# Nanobody substitutions against a LigA subunit domain protein

The target is an extradiol ring-cleavage dioxygenase LigAB LigA subunit domain-containing protein from Alphaproteobacteria.

Target sequence: MTQIATERALWDVTSGPDKIQQYMADPDAFLAPYGMSDEEKALMKEKNVKALADQGHSHMLLMLFFVAVSGGFSALPEYLGALNGPAQ

Starting nanobody, numbered sequentially along the chain: QVQLQESGGGLVQAGGSLRLSCAASGRTSSIAITGWYRQAPGKERELVATIAINGLTEYADSVRGRFTIARDNAKNTVYLQMNSLNPEDTAVYYCNAWVYRNRSNPFREYWGQGTQVTVSS

The two are predicted to dock like this:
């Protein structure tokens, strides 16, 4: 039962500057209380939003997460690049 | 489809204040981020402030502490309160929104037409 847990975690990371800082300082500790798979935890830590989107997670939540953990709104073009044309 | 209309620009003396409004219409429930950009003559357009659907805000360092972005969901309007204005704030201010579309093409950017802010010394 990981999709709801993962989307809850995505929302909670972006809920404020303190949560963003908490997540960035120790993502494993932040994610531990959620019922997420090891794969989904790894994808979040890697900022692999394309893989998370392919698993069916909300594009809006993923965009909010990516921007929050990547230095703010200026990272939005990088997010779009990750979704729209990854030769990665 | 989303339409953005700015208002509230004008001429103000240094040290003064203005409040810009960005009224959104159309499919406004799909707006993920609304922001203000500005462009001074001969310069590139720069980010001023953003507000995301979850309430997170971000400010450019040059305006932090002087400008405040806020959203009124009942009016589908985002405001930029600009205090302690100085001549370097003179620019055309543009409202911008990123709107979720669908899984194949998830986001599209929309711009308003801009509103002039002129700060005299």
């Amino acid at each position: 039962m990981t999709q709801i847990a993962t989307e809850r975690a995505l929302w909670d990371v972006t809920s404020g500057p303190d949560k963003i800082q908490q997540y960035m300082a120790d993502p494993d500790a932040f994610l531990a209380p959620y019922g997420m798979s090891d794969e989904e935890k790894a994808l979040m830590k890697e900022k692999n939003v394309k893989a998370l989107a392919d698993q069916g997670h909300s594009h809006m939540l993923l965009m909010l997460f990516f921007v929050a953990v990547s230095g703010g709104f200026s990272a939005l073009p990088e997010y779009l690049g990750a979704l729209n044309g990854p030769a990665q | 489809q989303v339409q953005l209309q700015e208002s509230g620009g004008g001429l103000v003396q240094a040290g003064g204040s203005l409040r810009l409004s960005c009224a959104a219409s159309g499919r406004t429930s799909s707006i993920a981020i609304t922001g203000w950009y500005r462009q001074a003559p001969g310069k590139e357009r720069e980010l001023v402030a953003t507000i995301a659907i979850n309430g997170l805000t971000e400010y450019a360092d040059s305006v932090r502490g002087r400008f405040t972005i806020a959203r009124d969901n009942a009016k589908n309007t985002v405001y930029l309160q600009m205090n302690s204005l100085n001549p370097e704030d003179t620019a055309v201010y543009y409202c911008n929104a990123w709107v979720y579309r669908n899984r194949s093409n998830p986001f599209r950017e929309y711009w308003g037409q801009g509103t002039q802010v002129t700060v005299s010394s």

Every structure and binding outcome described here is computed, and none is measured.

## CDR2 and CDR3 around target F73

The first design carries A52Y in the binder's CDR2, where alanine only grazes target L64. For binding to the target, A52Y is predicted to be highly beneficial. The tyrosine lies against target M63, L64 and V67 and hydrogen-bonds to the backbone of F73, so it probably fills a hydrophobic space that alanine leaves open. This design becomes the incumbent, the best so far and the basis for further substitutions.

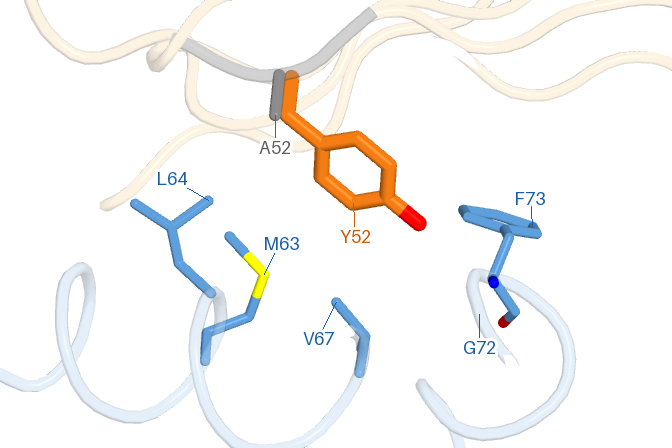
A52Y beside target M63, L64, V67, G72 and F73, with the old side chain gray, the new one orange and target residues blue. The close-ups each come from a single predicted structure, whose polar contacts are dashed; the discussion ignores those that don't recur across predictions.

W98F shrinks a CDR3 tryptophan that touches target F73, L76 and L80. Predicted affinity after W98F is sharply reduced. Phenylalanine keeps F73 and L76 but misses L80, and binder P106 and F107 lose touch with target H59. The larger indole may both span this patch and support the rest of the loop. W98 stays.

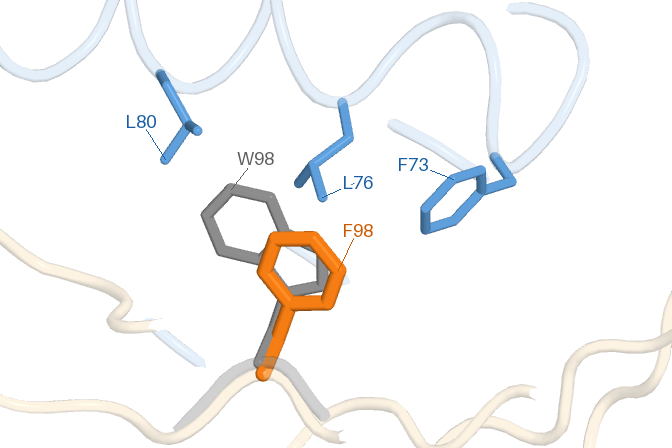
W98F with target F73, L76 and L80.

Y52F removes the hydroxyl from the binder tyrosine that meets target M63, L64 and V67 and bonds to the F73 backbone. The model indicates essentially unaltered binding for Y52F. The ring keeps those hydrophobic neighbors and now rests against F73 without the hydrogen bond, which suggests that ring packing supplies most of the benefit here. The incumbent retains Y52.

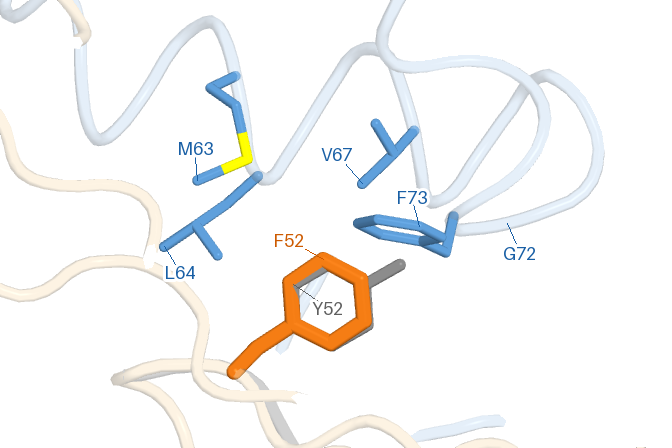
Y52F with target M63, L64, V67, G72 and F73.

## The contacts at target T14 and H59

N54S shortens a CDR2 asparagine that hydrogen-bonds to the backbone of target T14 and touches L64. Modelled binding after N54S is far worse than that of the incumbent. Serine contacts target W11 but gives up both earlier interactions. It is polar, yet probably too short to make the amide's hydrogen bond. N54 is kept.

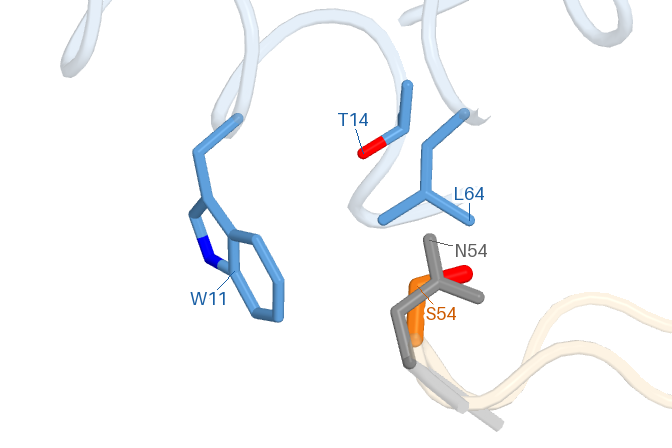
N54S with target W11, T14 and L64.

Y100L replaces a CDR3 tyrosine lying against target H59 and M60. Bearing Y100L, the binder is expected to bind less strongly. Leucine holds M60 but loses H59, and the hydrogen bonds of nearby binder R103 rearrange. A flat ring may suit the histidine better than a branched aliphatic group does. Y100 remains.

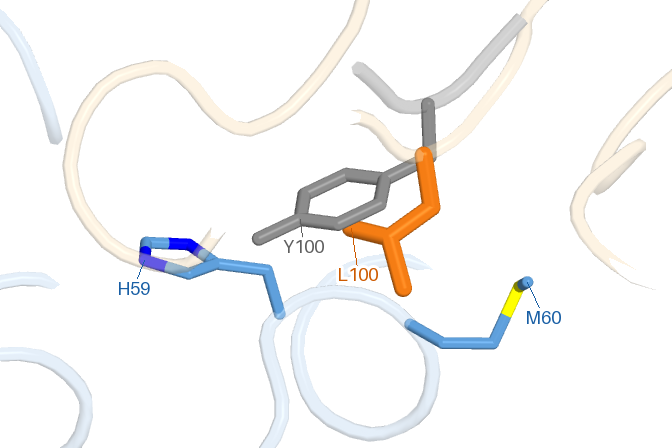
Y100L with target H59 and M60.

## CDR1 and CDR2 facing target M60 to F73

A32Y puts a large ring in CDR1, where alanine makes only faint contact with target M60 and M63. For binding, A32Y is predicted to be severely detrimental. The complex cannot be modelled reliably, so there are no new contacts to interpret. Crowding is a plausible cause, since light contact need not mean spare room. The incumbent keeps A32.

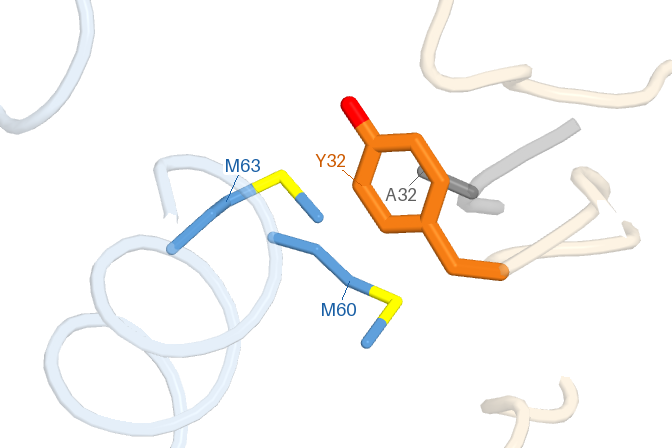
The A32Y site with target M60 and M63.

I33L changes the branching of the next binder residue, which touches target M63, F73 and L76. Computed affinity after I33L is reduced. Leucine retains M63 and F73 but loses L76, while binder W98 slips off F73. The two isomers are similar in size and hydrophobicity, so shape is the likely difference. I33 stays.

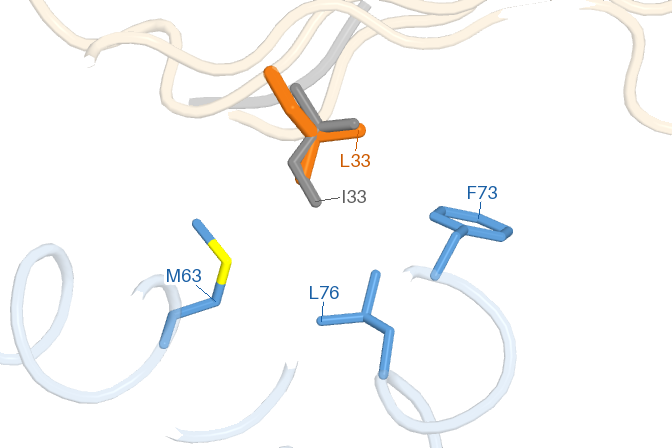
I33L with target M63, F73 and L76.

N54F exchanges the binder amide that bonds to the target T14 backbone and touches L64 for an aromatic ring. The prediction for N54F is greatly impaired binding. No trustworthy binding arrangement emerges. Phenylalanine cannot form the side-chain hydrogen bond and may be too bulky; taken with serine, it suggests a need for both polarity and the right length. N54 is retained.

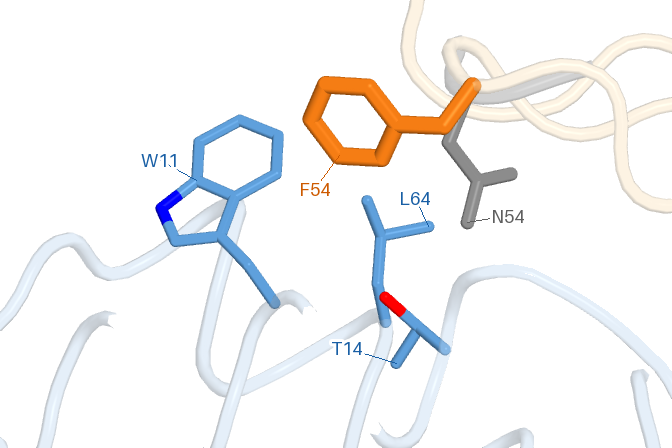
The N54F site with target W11, T14 and L64.

T50I alters a CDR2 threonine that only brushes target F73 in the incumbent. Predicted binding after T50I is better than that of the incumbent. Isoleucine makes firm contact with F73, although binder W98 loses its own contact with that ring. Trading a hydroxyl for more hydrocarbon while keeping the β-branch probably suits the nonpolar phenyl group. The new incumbent carries I50 and Y52.

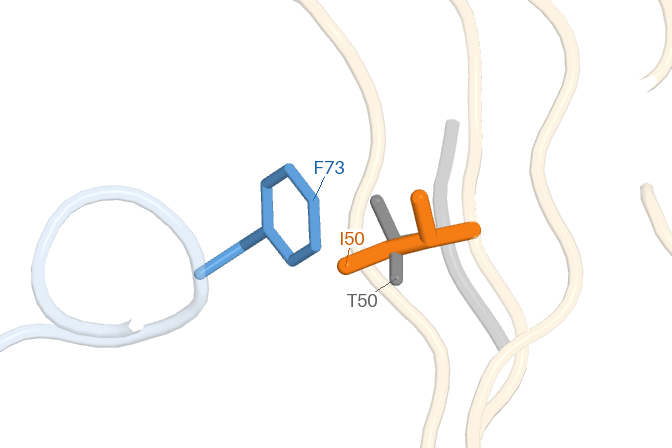
T50I with target F73.

E58Q neutralizes a CDR2 glutamate that lies against target G72 and F73 and hydrogen-bonds to the F73 backbone. With E58Q, the binder is predicted to bind much less strongly. Glutamine keeps a backbone hydrogen bond but loses the packing, and binder Y52 and F107 lose target M63 and H59, respectively. A carboxylate may be the better partner for backbone NH groups in this target loop, though the contacts do not fully explain so large a drop. E58 remains.

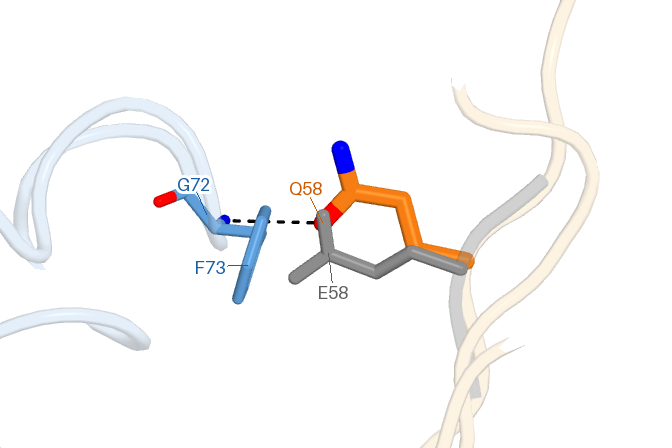
E58Q with target G72 and F73.

## CDR3 and CDR1 around target M60 and L80

W98I places an aliphatic side chain where the binder's tryptophan now touches target L76 and L80. For binding, W98I is computed to be strongly detrimental. Isoleucine contacts only target F73, and binder I33 also loses L76. Neither phenylalanine nor isoleucine reaches L80, so hydrophobicity without the indole's size appears insufficient. W98 is kept.

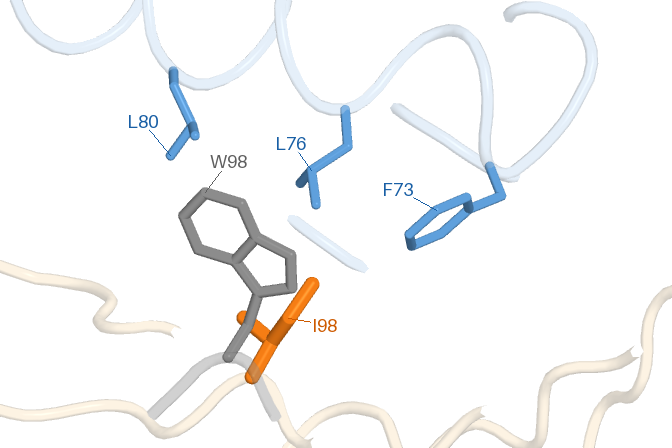
W98I with target F73, L76 and L80.

Y100M swaps the binder ring beside target H59 and M60 for a flexible chain. Expected affinity after Y100M is reduced. Like leucine, methionine keeps M60 and loses H59, and in both designs binder Y52 loses target M63. The repeated pattern supports a preference for a ring beside the histidine. The incumbent retains Y100.

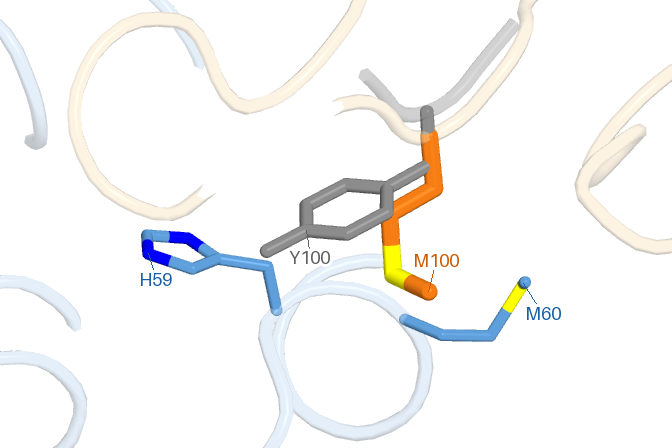
Y100M with target H59 and M60.

A32I enlarges the CDR1 alanine that skims target M60 and M63. The model gives substantially impaired binding for A32I. Isoleucine does contact both methionines, but binder I33, Y52 and P106 lose target L76, M63 and L83, respectively. The added bulk probably props the surfaces apart, consistent with the tyrosine result, so a local gain costs contacts elsewhere. A32 stays.

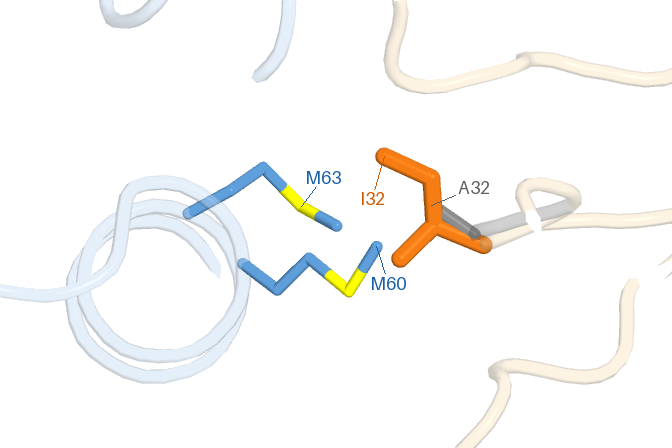
A32I with target M60 and M63.

F107W enlarges a CDR3 ring surrounded by target H59, M60, Y79, L80 and L83. Modelled binding after F107W is better than that of the incumbent. Tryptophan gives up L83 but keeps the others, reaches M63 and hydrogen-bonds to Y79. Meanwhile, binder Y52 loses target M63 and binder Y100 loses M60. The indole likely offers a broader fit along with a polar group for Y79. W107 joins I50 and Y52 in the incumbent.

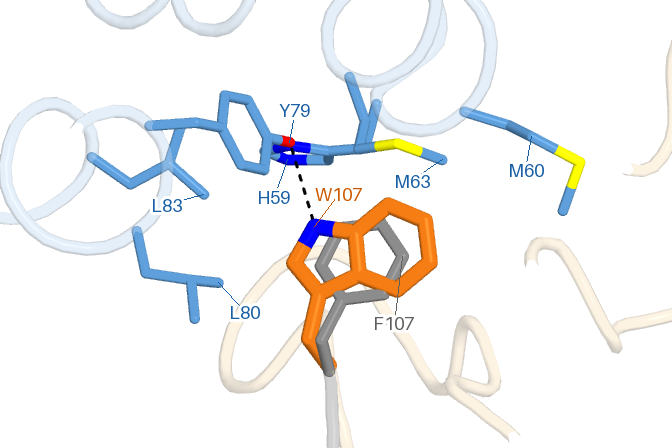
F107W with target H59, M60, M63, Y79, L80 and L83.

## The surfaces around target F73 and Y79

Y52W enlarges the binder tyrosine, which now touches target L64 and V67 and bonds to the F73 backbone. Bearing Y52W, the binder is predicted to bind less strongly. Tryptophan keeps L64 and V67 and lies against G72 and F73, without the hydrogen bond. Since phenylalanine loses that bond at no clear cost, an awkward fit of the larger ring is the likelier cause. Y52 remains.

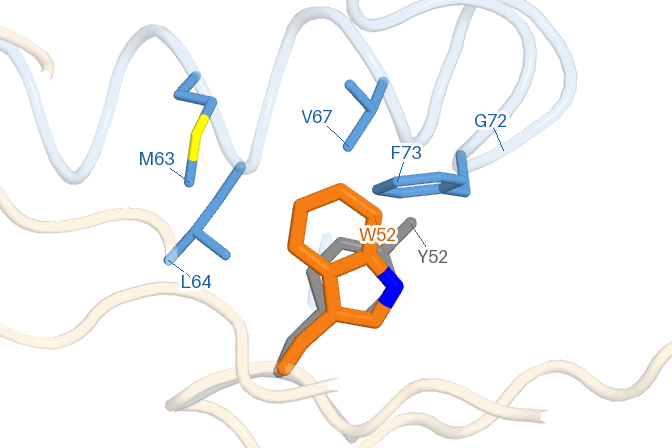
Y52W with target M63, L64, V67, G72 and F73.

I50D introduces a charge where the binder's isoleucine rests against target F73. For binding, I50D is expected to be highly detrimental. Aspartate scarcely meets F73, though binder framework residue Y37 gains contact with it. The order of isoleucine, then threonine, then aspartate fits a nonpolar site where shielding a carboxylate from water is costly. I50 is retained.

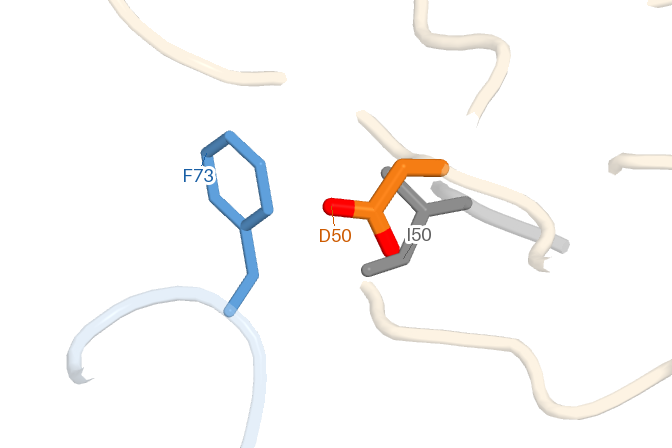
I50D with target F73.

W107Y replaces the binder indole that contacts target H59, M60, M63, Y79 and L80 and hydrogen-bonds to Y79. Predicted affinity after W107Y is greatly reduced. Tyrosine still touches Y79 and L80 and forms hydrogen bonds to Y79 and the H59 backbone, but loses the packing against H59 and both methionines. Phenylalanine and tryptophan both cover H59 and M60, suggesting that hydrogen bonds cannot replace this coverage. W107 stays.

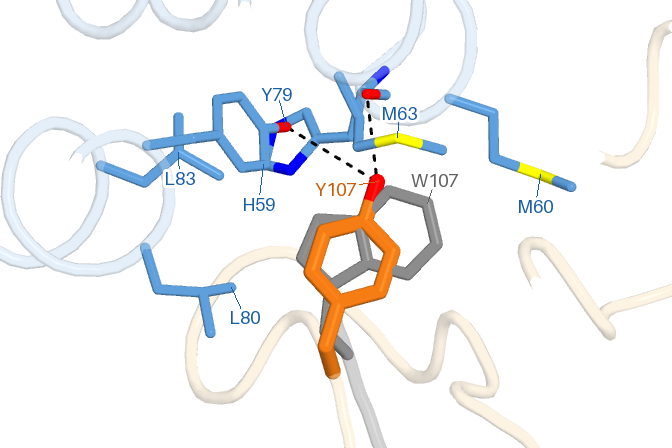
W107Y with target H59, M60, M63, Y79, L80 and L83.

Y52V removes the binder ring that meets target L64 and V67 and bonds to the F73 backbone. The computed result for Y52V is severely impaired binding. Valine makes only glancing contact with L64, much as alanine does, and binder I53 and W107 lose target M60 and H59, respectively. A short side chain apparently leaves this space unfilled. Y52 is kept.

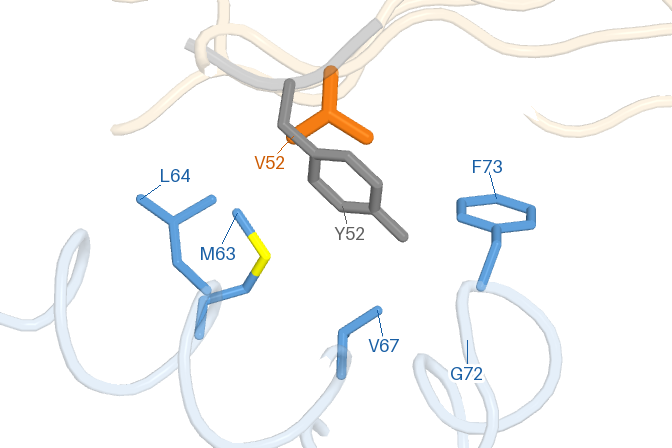
Y52V with target M63, L64, V67, G72 and F73.

## What the target wants from a binder

The best design combines T50I, A52Y and F107W. It is predicted to bind far better than the starting nanobody, and its interface is modelled with confidence.

Final sequence: QVQLQESGGGLVQAGGSLRLSCAASGRTSSIAITGWYRQAPGKERELVAIIYINGLTEYADSVRGRFTIARDNAKNTVYLQMNSLNPEDTAVYYCNAWVYRNRSNPWREYWGQGTQVTVSS

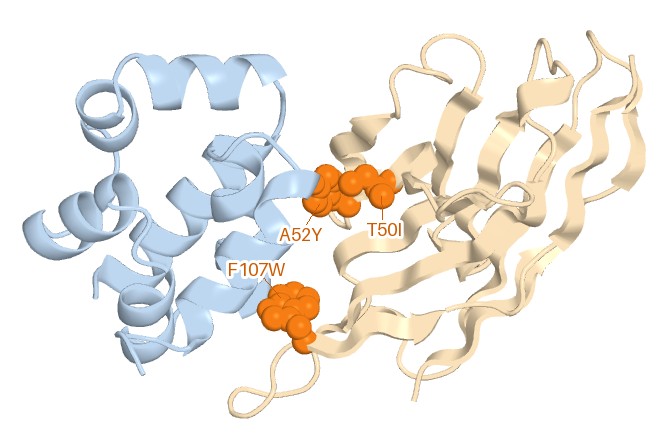
The whole final complex, with the target pale blue, the binder pale orange and side chains that differ from the start shown as orange spheres.

The predictions favor close-fitting hydrophobic side chains over the target's helical surface. Binder position 52 needs a single aromatic ring, tyrosine or phenylalanine, against target L64 and V67. Isoleucine suits binder position 50 against target F73, and position 33 against M63, F73 and L76. In CDR3, the models prefer tryptophan at 98 for target L76 and L80, tyrosine at 100 for H59, and tryptophan at 107 for H59, M60, M63, Y79 and L80.

They also favor keeping binder N54 for its hydrogen bonding to target T14, and binder E58 at the target's G72–F73 loop. Binder L47, I53, R103 and P106 contribute contacts too, but their preferences are untested.

The changes to avoid, according to these predictions, are bulk at binder position 32, leucine at 33, aspartate at 50, a short side chain or tryptophan at 52, serine or phenylalanine at 54, glutamine at 58, smaller side chains at 98, aliphatic ones at 100 and tyrosine at 107.